A loop aspartate, held by a pair of binder arginines, was the most distinctive residue of this site on a DUF4411 family protein. The site also included an acidic loop, hydrophobic side chains on helices, and the start of the target chain.

Target sequence: MMIVKYVIDTNVIRDLSARSNDVEAQKHQKQCQHFWKKIKEDSNAILMIPEEVKVELDVQLLAEIPPKPNERQRILDAVNDCQIVYEKSTRKIENKLRELSAILKAKYGSRIHEECQLTPQHMQVSDARILSAAYEQDAILVTRNIKDFILYLFLSEADEEVLYDTGRGEYLSVSTELHEAVLSDEEFSARLEDFFEIWNQLD

Starting design, an 85-residue minibinder: SPFRGQPLTDEELAEKKAILRALIVKLRNLISAEDFVGAVLAFGKMRRTLNLMSDEDAAPYVKAYNELEAMFKAARARWKARKNQ

Structure prediction before any mutation:
Amino acid sequence: MMIVKYVIDTNVIRDLSARSNDVEAQKHQKQCQHFWKKIKEDSNAILMIPEEVKVELDVQLLAEIPPKPNERQRILDAVNDCQIVYEKSTRKIENKLRELSAILKAKYGSRIHEECQLTPQHMQVSDARILSAAYEQDAILVTRNIKDFILYLFLSEADEEVLYDTGRGEYLSVSTELHEAVLSDEEFSARLEDFFEIWNQLD
Amino acid sequence: SPFRGQPLTDEELAEKKAILRALIVKLRNLISAEDFVGAVLAFGKMRRTLNLMSDEDAAPYVKAYNELEAMFKAARARWKARKNQ
């Protein structure tokens, strides 16, 4: 049986688990709860968290002001719903993904903003590890911090649904024209080819 | 979509098969043209499309995928050998 894989970012589990009086936080909580219920009911779906997400959650549970006991339990229950996956990430992979993300922001940030109403963010090492897990698993990457992961749209074809925004409740996409422009950019495409070469050497 | 919990209808399955047949042609052309970046993206789409199908329905296309992947590796090796001269 073929399986649809969903790699979950830390903020999704935190949104799912939080209980707040703030109206906007309640909206994000409800959207994550709806998503989680649907996927858990889908016998053809697997919820996954990268080891990086597991570590981030573990660190948050050890914070000076940790989540209250009921929220802690909801976080642990959500983690228990997921398969933990180990990233094929190395310093070389992380650096190359961050370079690619930086080029998107610097050269295409305005065009991405026009199409998506989002300004790309610099990708941190933790984001690069999470993205590499989604890429390795051929998974849908699920996050509220969609700006950190816009690069994933350019590691896949333009018509693919690979990046799900829990904040807006929709997949992020860009036009075929923008996708072609980025992949035709000599600076971007050369580094993307380097990334693929490094990726294959990890086998 | 993230809410897929149901088996494919006959129409949905036919659509996936048509996409896969088109990808096989596209990959042959991309490999022949030595467009290796384009080929890697198309391989990814092929894998993700196959993920939405049963093992039985996917099997002929998995075979094609493996054959194309071997062709890709050989073509890229020849290209790299020319670049090192």

All structures and changes in binding came from prediction, not experiment. Each trial made one replacement in the current lead, the best-ranked binder up to that point.

## Trial 1: Arg47→Gly

Arg47, on the binder's second helix, lay against target Asp138 and formed a salt bridge with it. Glycine here was predicted to impair binding severely. The binder adopted a different pose, with Gly47 only grazing target Trp199 and Asn200. Losing the charge pair may have freed the helix from its position.

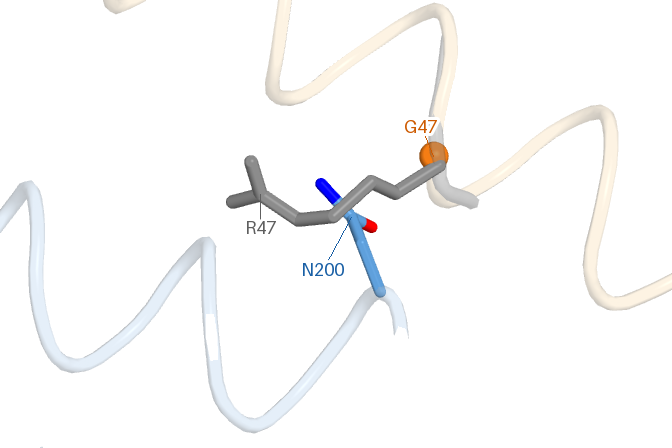
Arg47→Gly near target Asn200, with the old side chain in gray, the new residue in orange and the target's residues in blue. In every panel, a dashed line is a polar contact in that particular model; the text goes by what most predictions agree on, which may be fewer bonds.

## Trial 2: Leu41→Glu

On the same binder helix, Leu41 nestled against target Leu155, Ser156 and Phe196. The glutamate variant ranked far worse and could not be placed reliably on the target. A carboxylate is costly to strip of water, and this largely hydrophobic patch probably offered little in return.

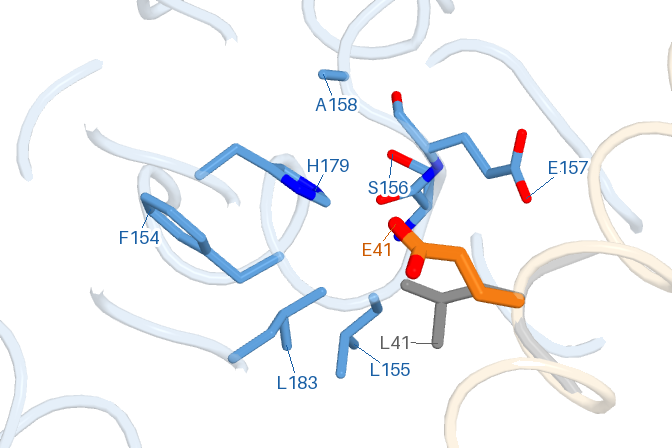
Leu41→Glu, overlaid on the earlier pose near target Leu155, Ser156 and Leu183.

## Trial 3: Arg48→Leu

Binder Arg48 rested on target Asp138 and formed salt bridges with it and Glu160. Leucine was expected to reduce affinity sharply. No dependable pose emerged, plausibly because a nonpolar side chain could not pair with either carboxylate.

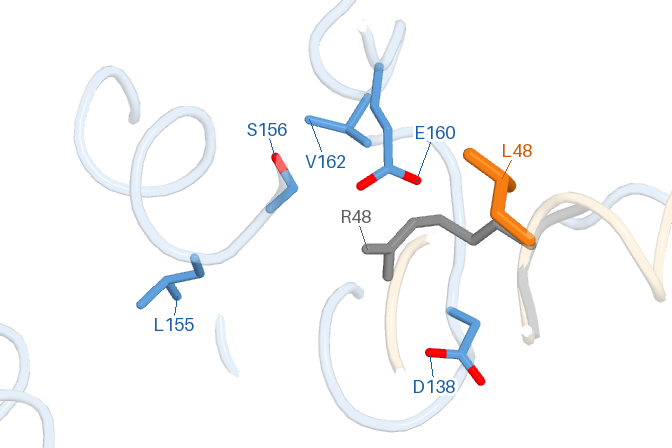
Arg48→Leu, overlaid on the earlier pose near target Asp138 and Glu160.

## Trial 4: Arg4→Asn

Arg4, in the binder's N-terminal loop, only brushed target Tyr6 and Asp42. With asparagine, the design ranked much lower, and its placement became uncertain. Such light contacts did not explain so large an effect, although positive charge may have been useful near this acidic surface.

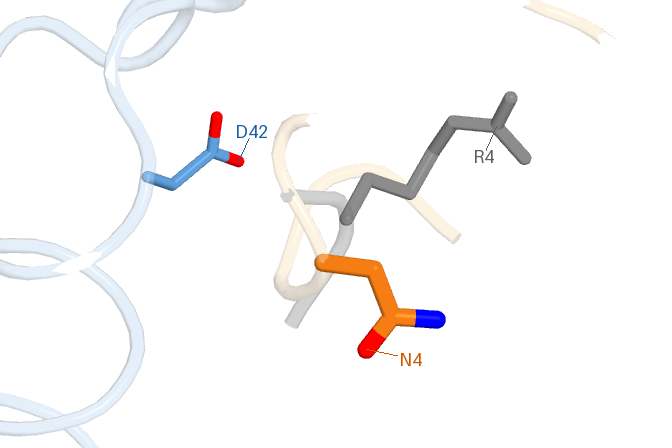
Arg4→Asn beside target Asp42.

## Trial 5: Val37→Phe

Val37, on the binder's second helix, sat against target Glu193. Phenylalanine was predicted to impair binding greatly, and the complex had no clear arrangement. Both side chains are hydrophobic, so the likely difficulty was fitting a large ring against the target helix.

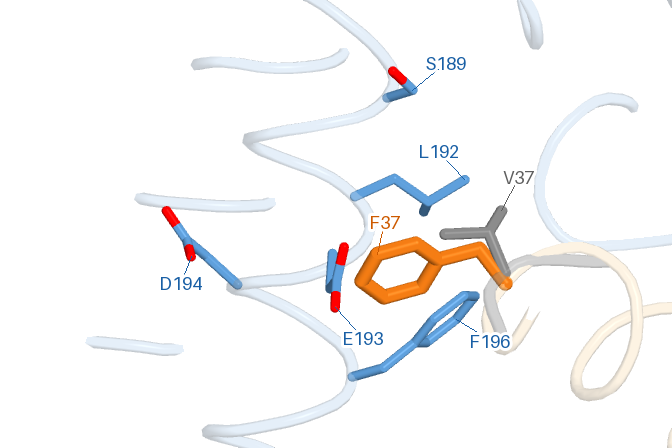
Val37→Phe, overlaid on the earlier pose near target Leu192, Glu193 and Phe196.

## Trial 6: Arg76→Asn

From the binder's third helix, Arg76 formed salt bridges with target Glu193 and Glu197. The asparagine variant ranked far better and became the current lead. Asn76 scarcely reached Glu197, so its contacts did not account for the gain. Exposed salt bridges can contribute little, and removing the long arginine may have let the binder settle more comfortably.

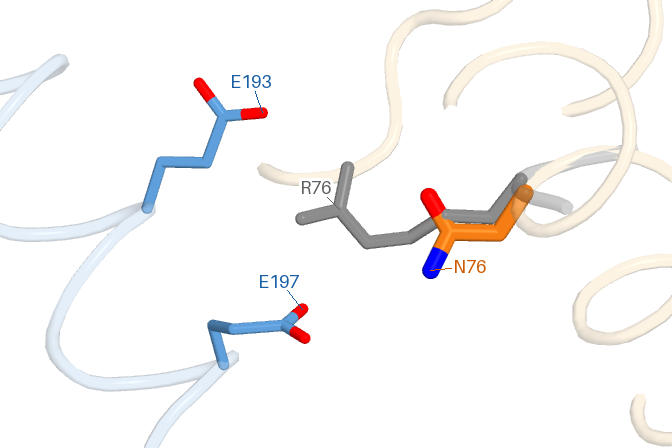
Arg76→Asn with target Glu193 and Glu197.

## Trial 7: Arg47→Gly alongside Asn76

In the current lead, now carrying Asn76, binder Arg47 still paired with target Asp138. Glycine again ranked far lower, this time without a trustworthy pose. The gain at position 76 apparently had not made this arginine dispensable.

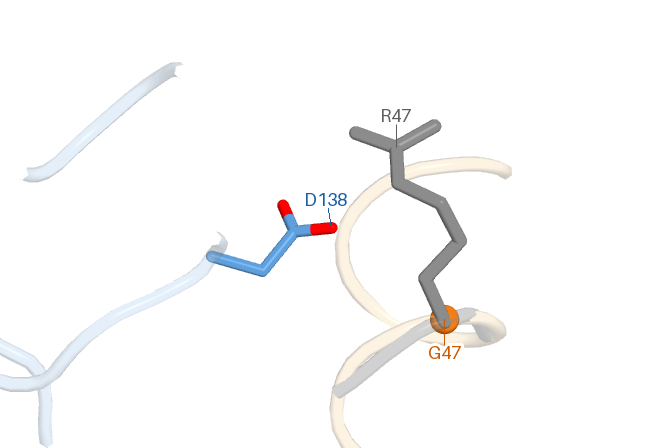
Arg47→Gly, overlaid on the earlier pose beside target Asp138.

## Trial 8: Arg47→Leu

Leucine kept some of the bulk that binder Arg47 laid against target Asp138, but none of the charge. The replacement was expected to reduce affinity greatly. The binder sat differently, with Leu47 against target Asn200. Since leucine suits helices, glycine's flexibility was probably not the whole explanation for the earlier results.

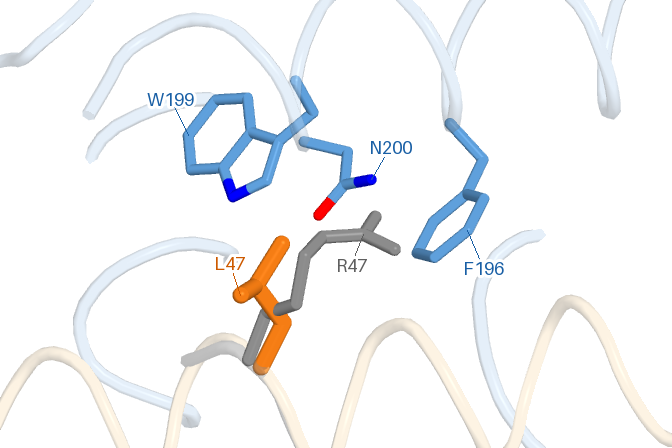
Arg47→Leu, with the old binder overlaid, near target Phe196, Trp199 and Asn200.

## Trial 9: Pro2→Leu

Binder Pro2 made a backbone hydrogen bond to target Tyr6 and leaned on Tyr164 and Tyr171. Leucine ranked about the same and was not carried forward. It preserved those contacts and added packing against target Tyr6 and Phe35. Either nonpolar side chain seemed adequate for this aromatic patch.

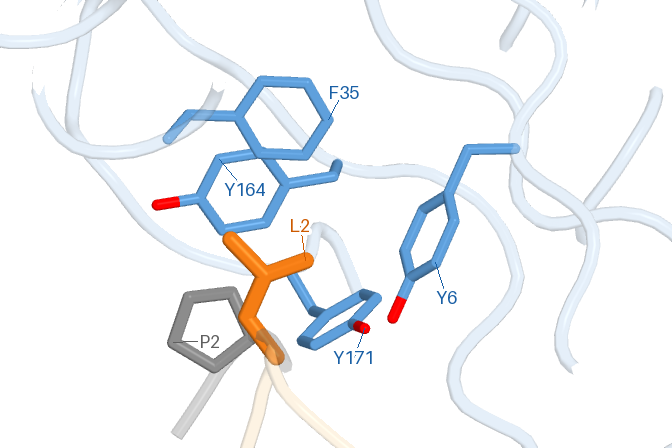
Pro2→Leu among target Tyr6, Phe35, Tyr164 and Tyr171.

## Trial 10: Arg47→Val

A short, branched valine replaced binder Arg47, the partner of target Asp138. This was predicted to impair binding severely, and no convincing pose was found. Glycine, leucine and valine differ in shape but all lack charge, which pointed to the lost salt bridge as the common cause.

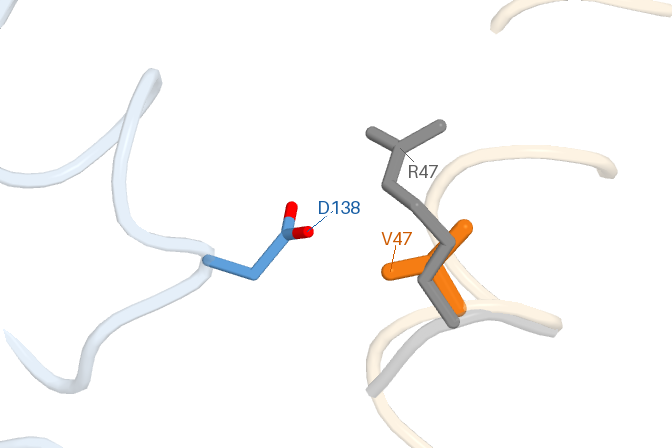
Arg47→Val, overlaid on the earlier pose beside target Asp138.

## Trial 11: Phe3→Asp

The ring of binder Phe3 lay along a target helix, touching His34, Phe35, Lys38 and Ile39. Aspartate ranked far worse, leaving the binder's position unresolved. A small, charged side chain was probably unable to cover the nonpolar surface that the ring had shielded.

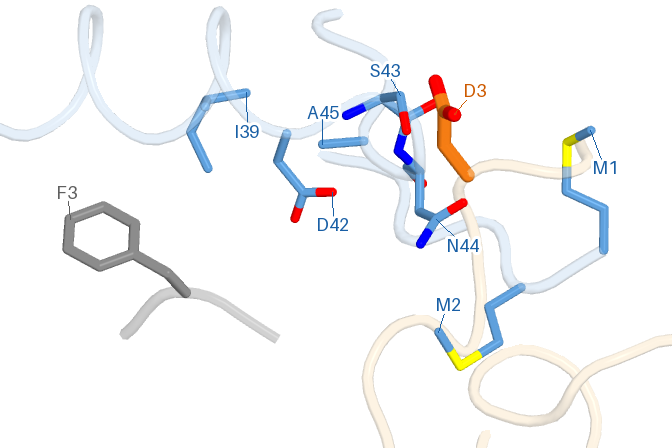
Phe3→Asp, overlaid on the earlier pose near target Ile39, Asp42 and Asn44.

## Trial 12: Val37→Ala

In the current lead, binder Val37 fitted against target Leu192, Glu193 and Phe196. Trimming it to alanine was expected to reduce affinity sharply. Ala37 merely skimmed target Ser189, Leu192 and Glu193, and binder Pro2 lost its hydrogen bond to target Tyr6. New contacts, from binder Leu8 to target Met2 and from the backbone of binder Ala42 to target Glu157, did not compensate. Together with the phenylalanine result, this suggested a space suited to valine's size.

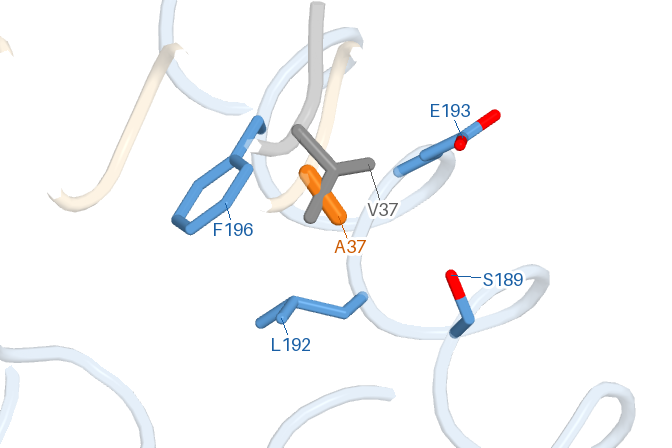
Val37→Ala with target Ser189, Leu192, Glu193 and Phe196.

## Trial 13: Phe3→Trp

Tryptophan enlarged the ring of binder Phe3, which contacted target His34, Phe35, Lys38 and Ile39. Predicted binding was essentially unchanged, and phenylalanine stayed. Trp3 packed against only His34 and Lys38, while binder Val37 lost its packing with target Phe196. Given the aspartate result, a large nonpolar face seemed to matter more than its exact shape.

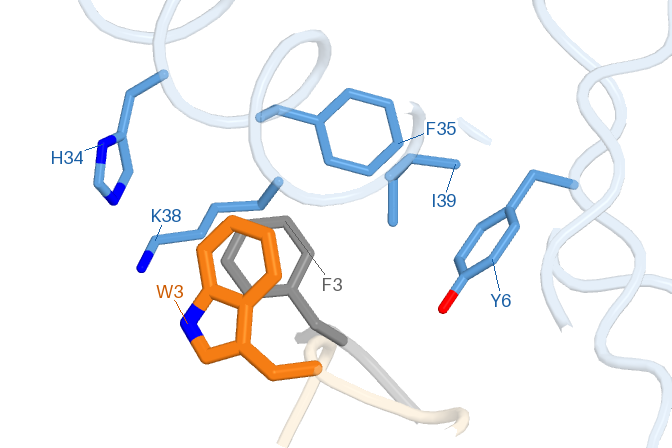
Phe3→Trp with target His34, Phe35, Lys38 and Ile39.

## Trial 14: Leu41→Asn

Binder Leu41 was tucked among target Leu155, Ser156, Leu183 and Phe196. Asparagine, similar in size but polar, ranked much lower and gave no reliable complex. Because a neutral amide fared poorly just as glutamate had, lost hydrophobic packing was a likelier explanation than charge alone.

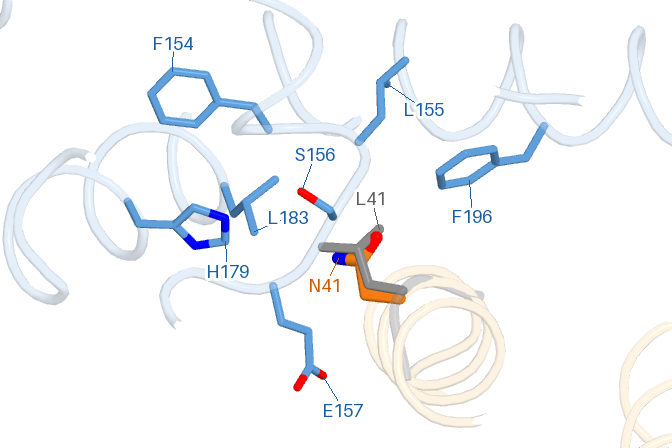
Leu41→Asn, overlaid on the earlier pose near target Leu155, Leu183 and Phe196.

## Trial 15: Met53→Ala

Met53, in the loop after the binder's second helix, lightly touched target Met1 and Met2. Alanine was predicted to impair binding greatly. Those faint contacts persisted, but the pose shifted. Binder Arg4 and Gly5 lost backbone hydrogen bonds to target Tyr6 and Asn44, respectively, and binder Val37 slipped off target Phe196. Methionine may have helped indirectly, by supporting the binder's shape.

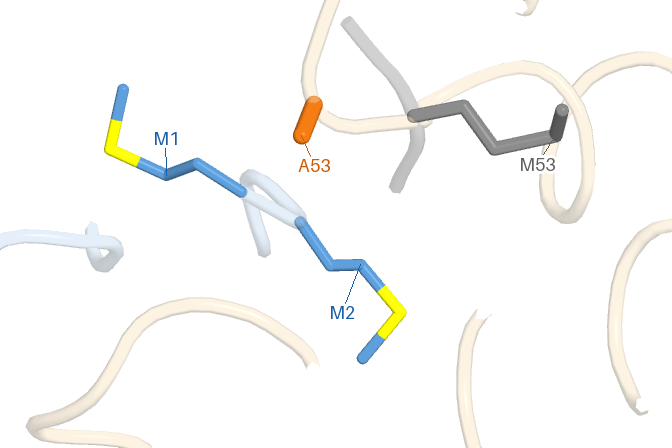
Met53→Ala, with the old binder overlaid, beside target Met1 and Met2.

## Trial 16: Val40→Ile

Val40, on the binder's second helix, pressed against target Phe196. Isoleucine ranked worse. It still met the same ring, so the contacts offered no clear explanation, though the extra carbon may have crowded a close fit.

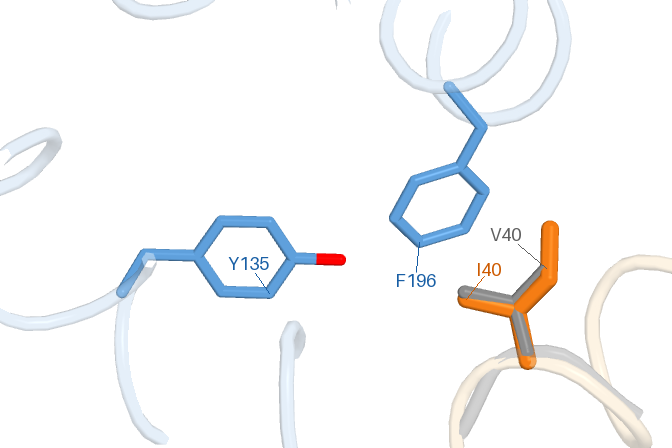
Val40→Ile with target Tyr135 and Phe196.

## Trial 17: Arg48→Phe

An aromatic ring took the place of binder Arg48, which bridged target Asp138 and Glu160. This was expected to reduce affinity severely, and the binder could not be positioned with confidence. As with leucine, hydrophobic bulk appeared to be no substitute for positive charge between these acids.

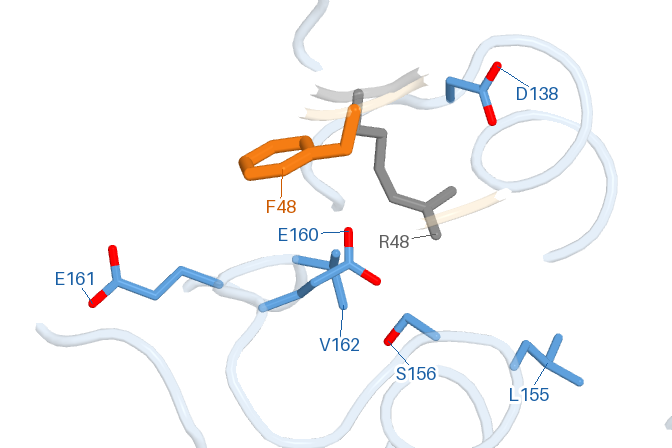
Arg48→Phe, overlaid on the earlier pose near target Asp138, Glu160 and Val162.

## Trial 18: Asn76→Tyr

Binder Asn76 made only glancing contact with target Glu197. Tyrosine was predicted to improve binding, and this variant became the current lead. Tyr76 hydrogen-bonded to Glu197 and packed against it and target Leu202. Binder Phe72 also met Leu202, and binder Arg4 met target Tyr171, while binder Phe3 and Val37 lost packing with target His34 and Phe196, respectively. Tyrosine probably suited this mixed surface by offering a hydroxyl to the acid and a ring to the leucine.

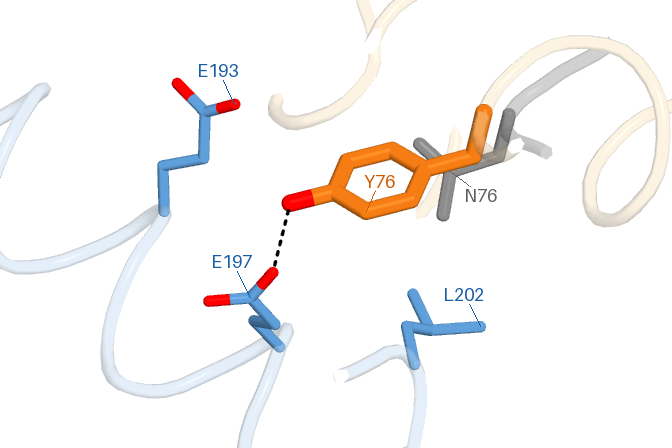
Asn76→Tyr with target Glu193, Glu197 and Leu202.

## What the predictions favored

The best design overall differed from the start only by Arg76→Tyr, reached by way of asparagine. It ranked far higher than the start, and its interface was modelled with confidence.

Final sequence: SPFRGQPLTDEELAEKKAILRALIVKLRNLISAEDFVGAVLAFGKMRRTLNLMSDEDAAPYVKAYNELEAMFKAAYARWKARKNQ

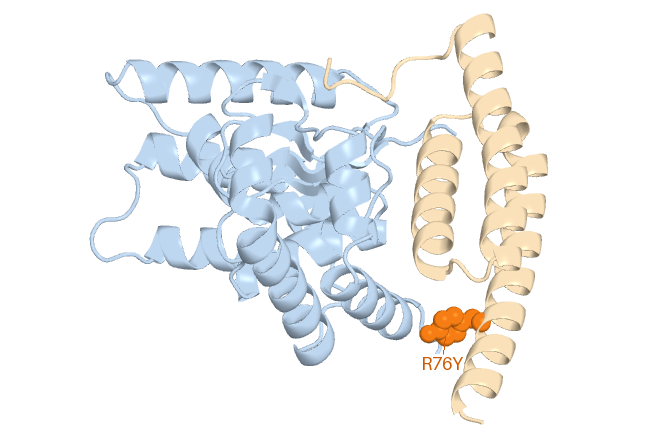
The final complex, with the target in pale blue, the binder in pale orange and the Arg76→Tyr side chain as orange spheres.

The predictions favored a second helix that combined charge with close hydrophobic fit. Binder Arg47 and Arg48 paired with target Asp138, and Arg48 also reached target Glu160. Binder Leu41 covered target Leu155, Leu183 and Phe196, while compact valines at binder positions 37 and 40 suited the target helix bearing Leu192 and Phe196. On the binder's third helix, tyrosine was the best residue tried at position 76, facing target Glu197 and Leu202.

In the binder's loops, the predictions accepted proline or leucine at position 2 and phenylalanine or tryptophan at position 3. They also favored keeping Met53 and Arg4, however slight their contacts had looked; in the final model, Arg4 formed a salt bridge with target Glu161.

The binder replacements predicted to be worth avoiding were nonpolar residues at 47 and 48, polar or acidic residues at 41, aspartate at 3, a much larger or a smaller side chain at 37, and added bulk at 40.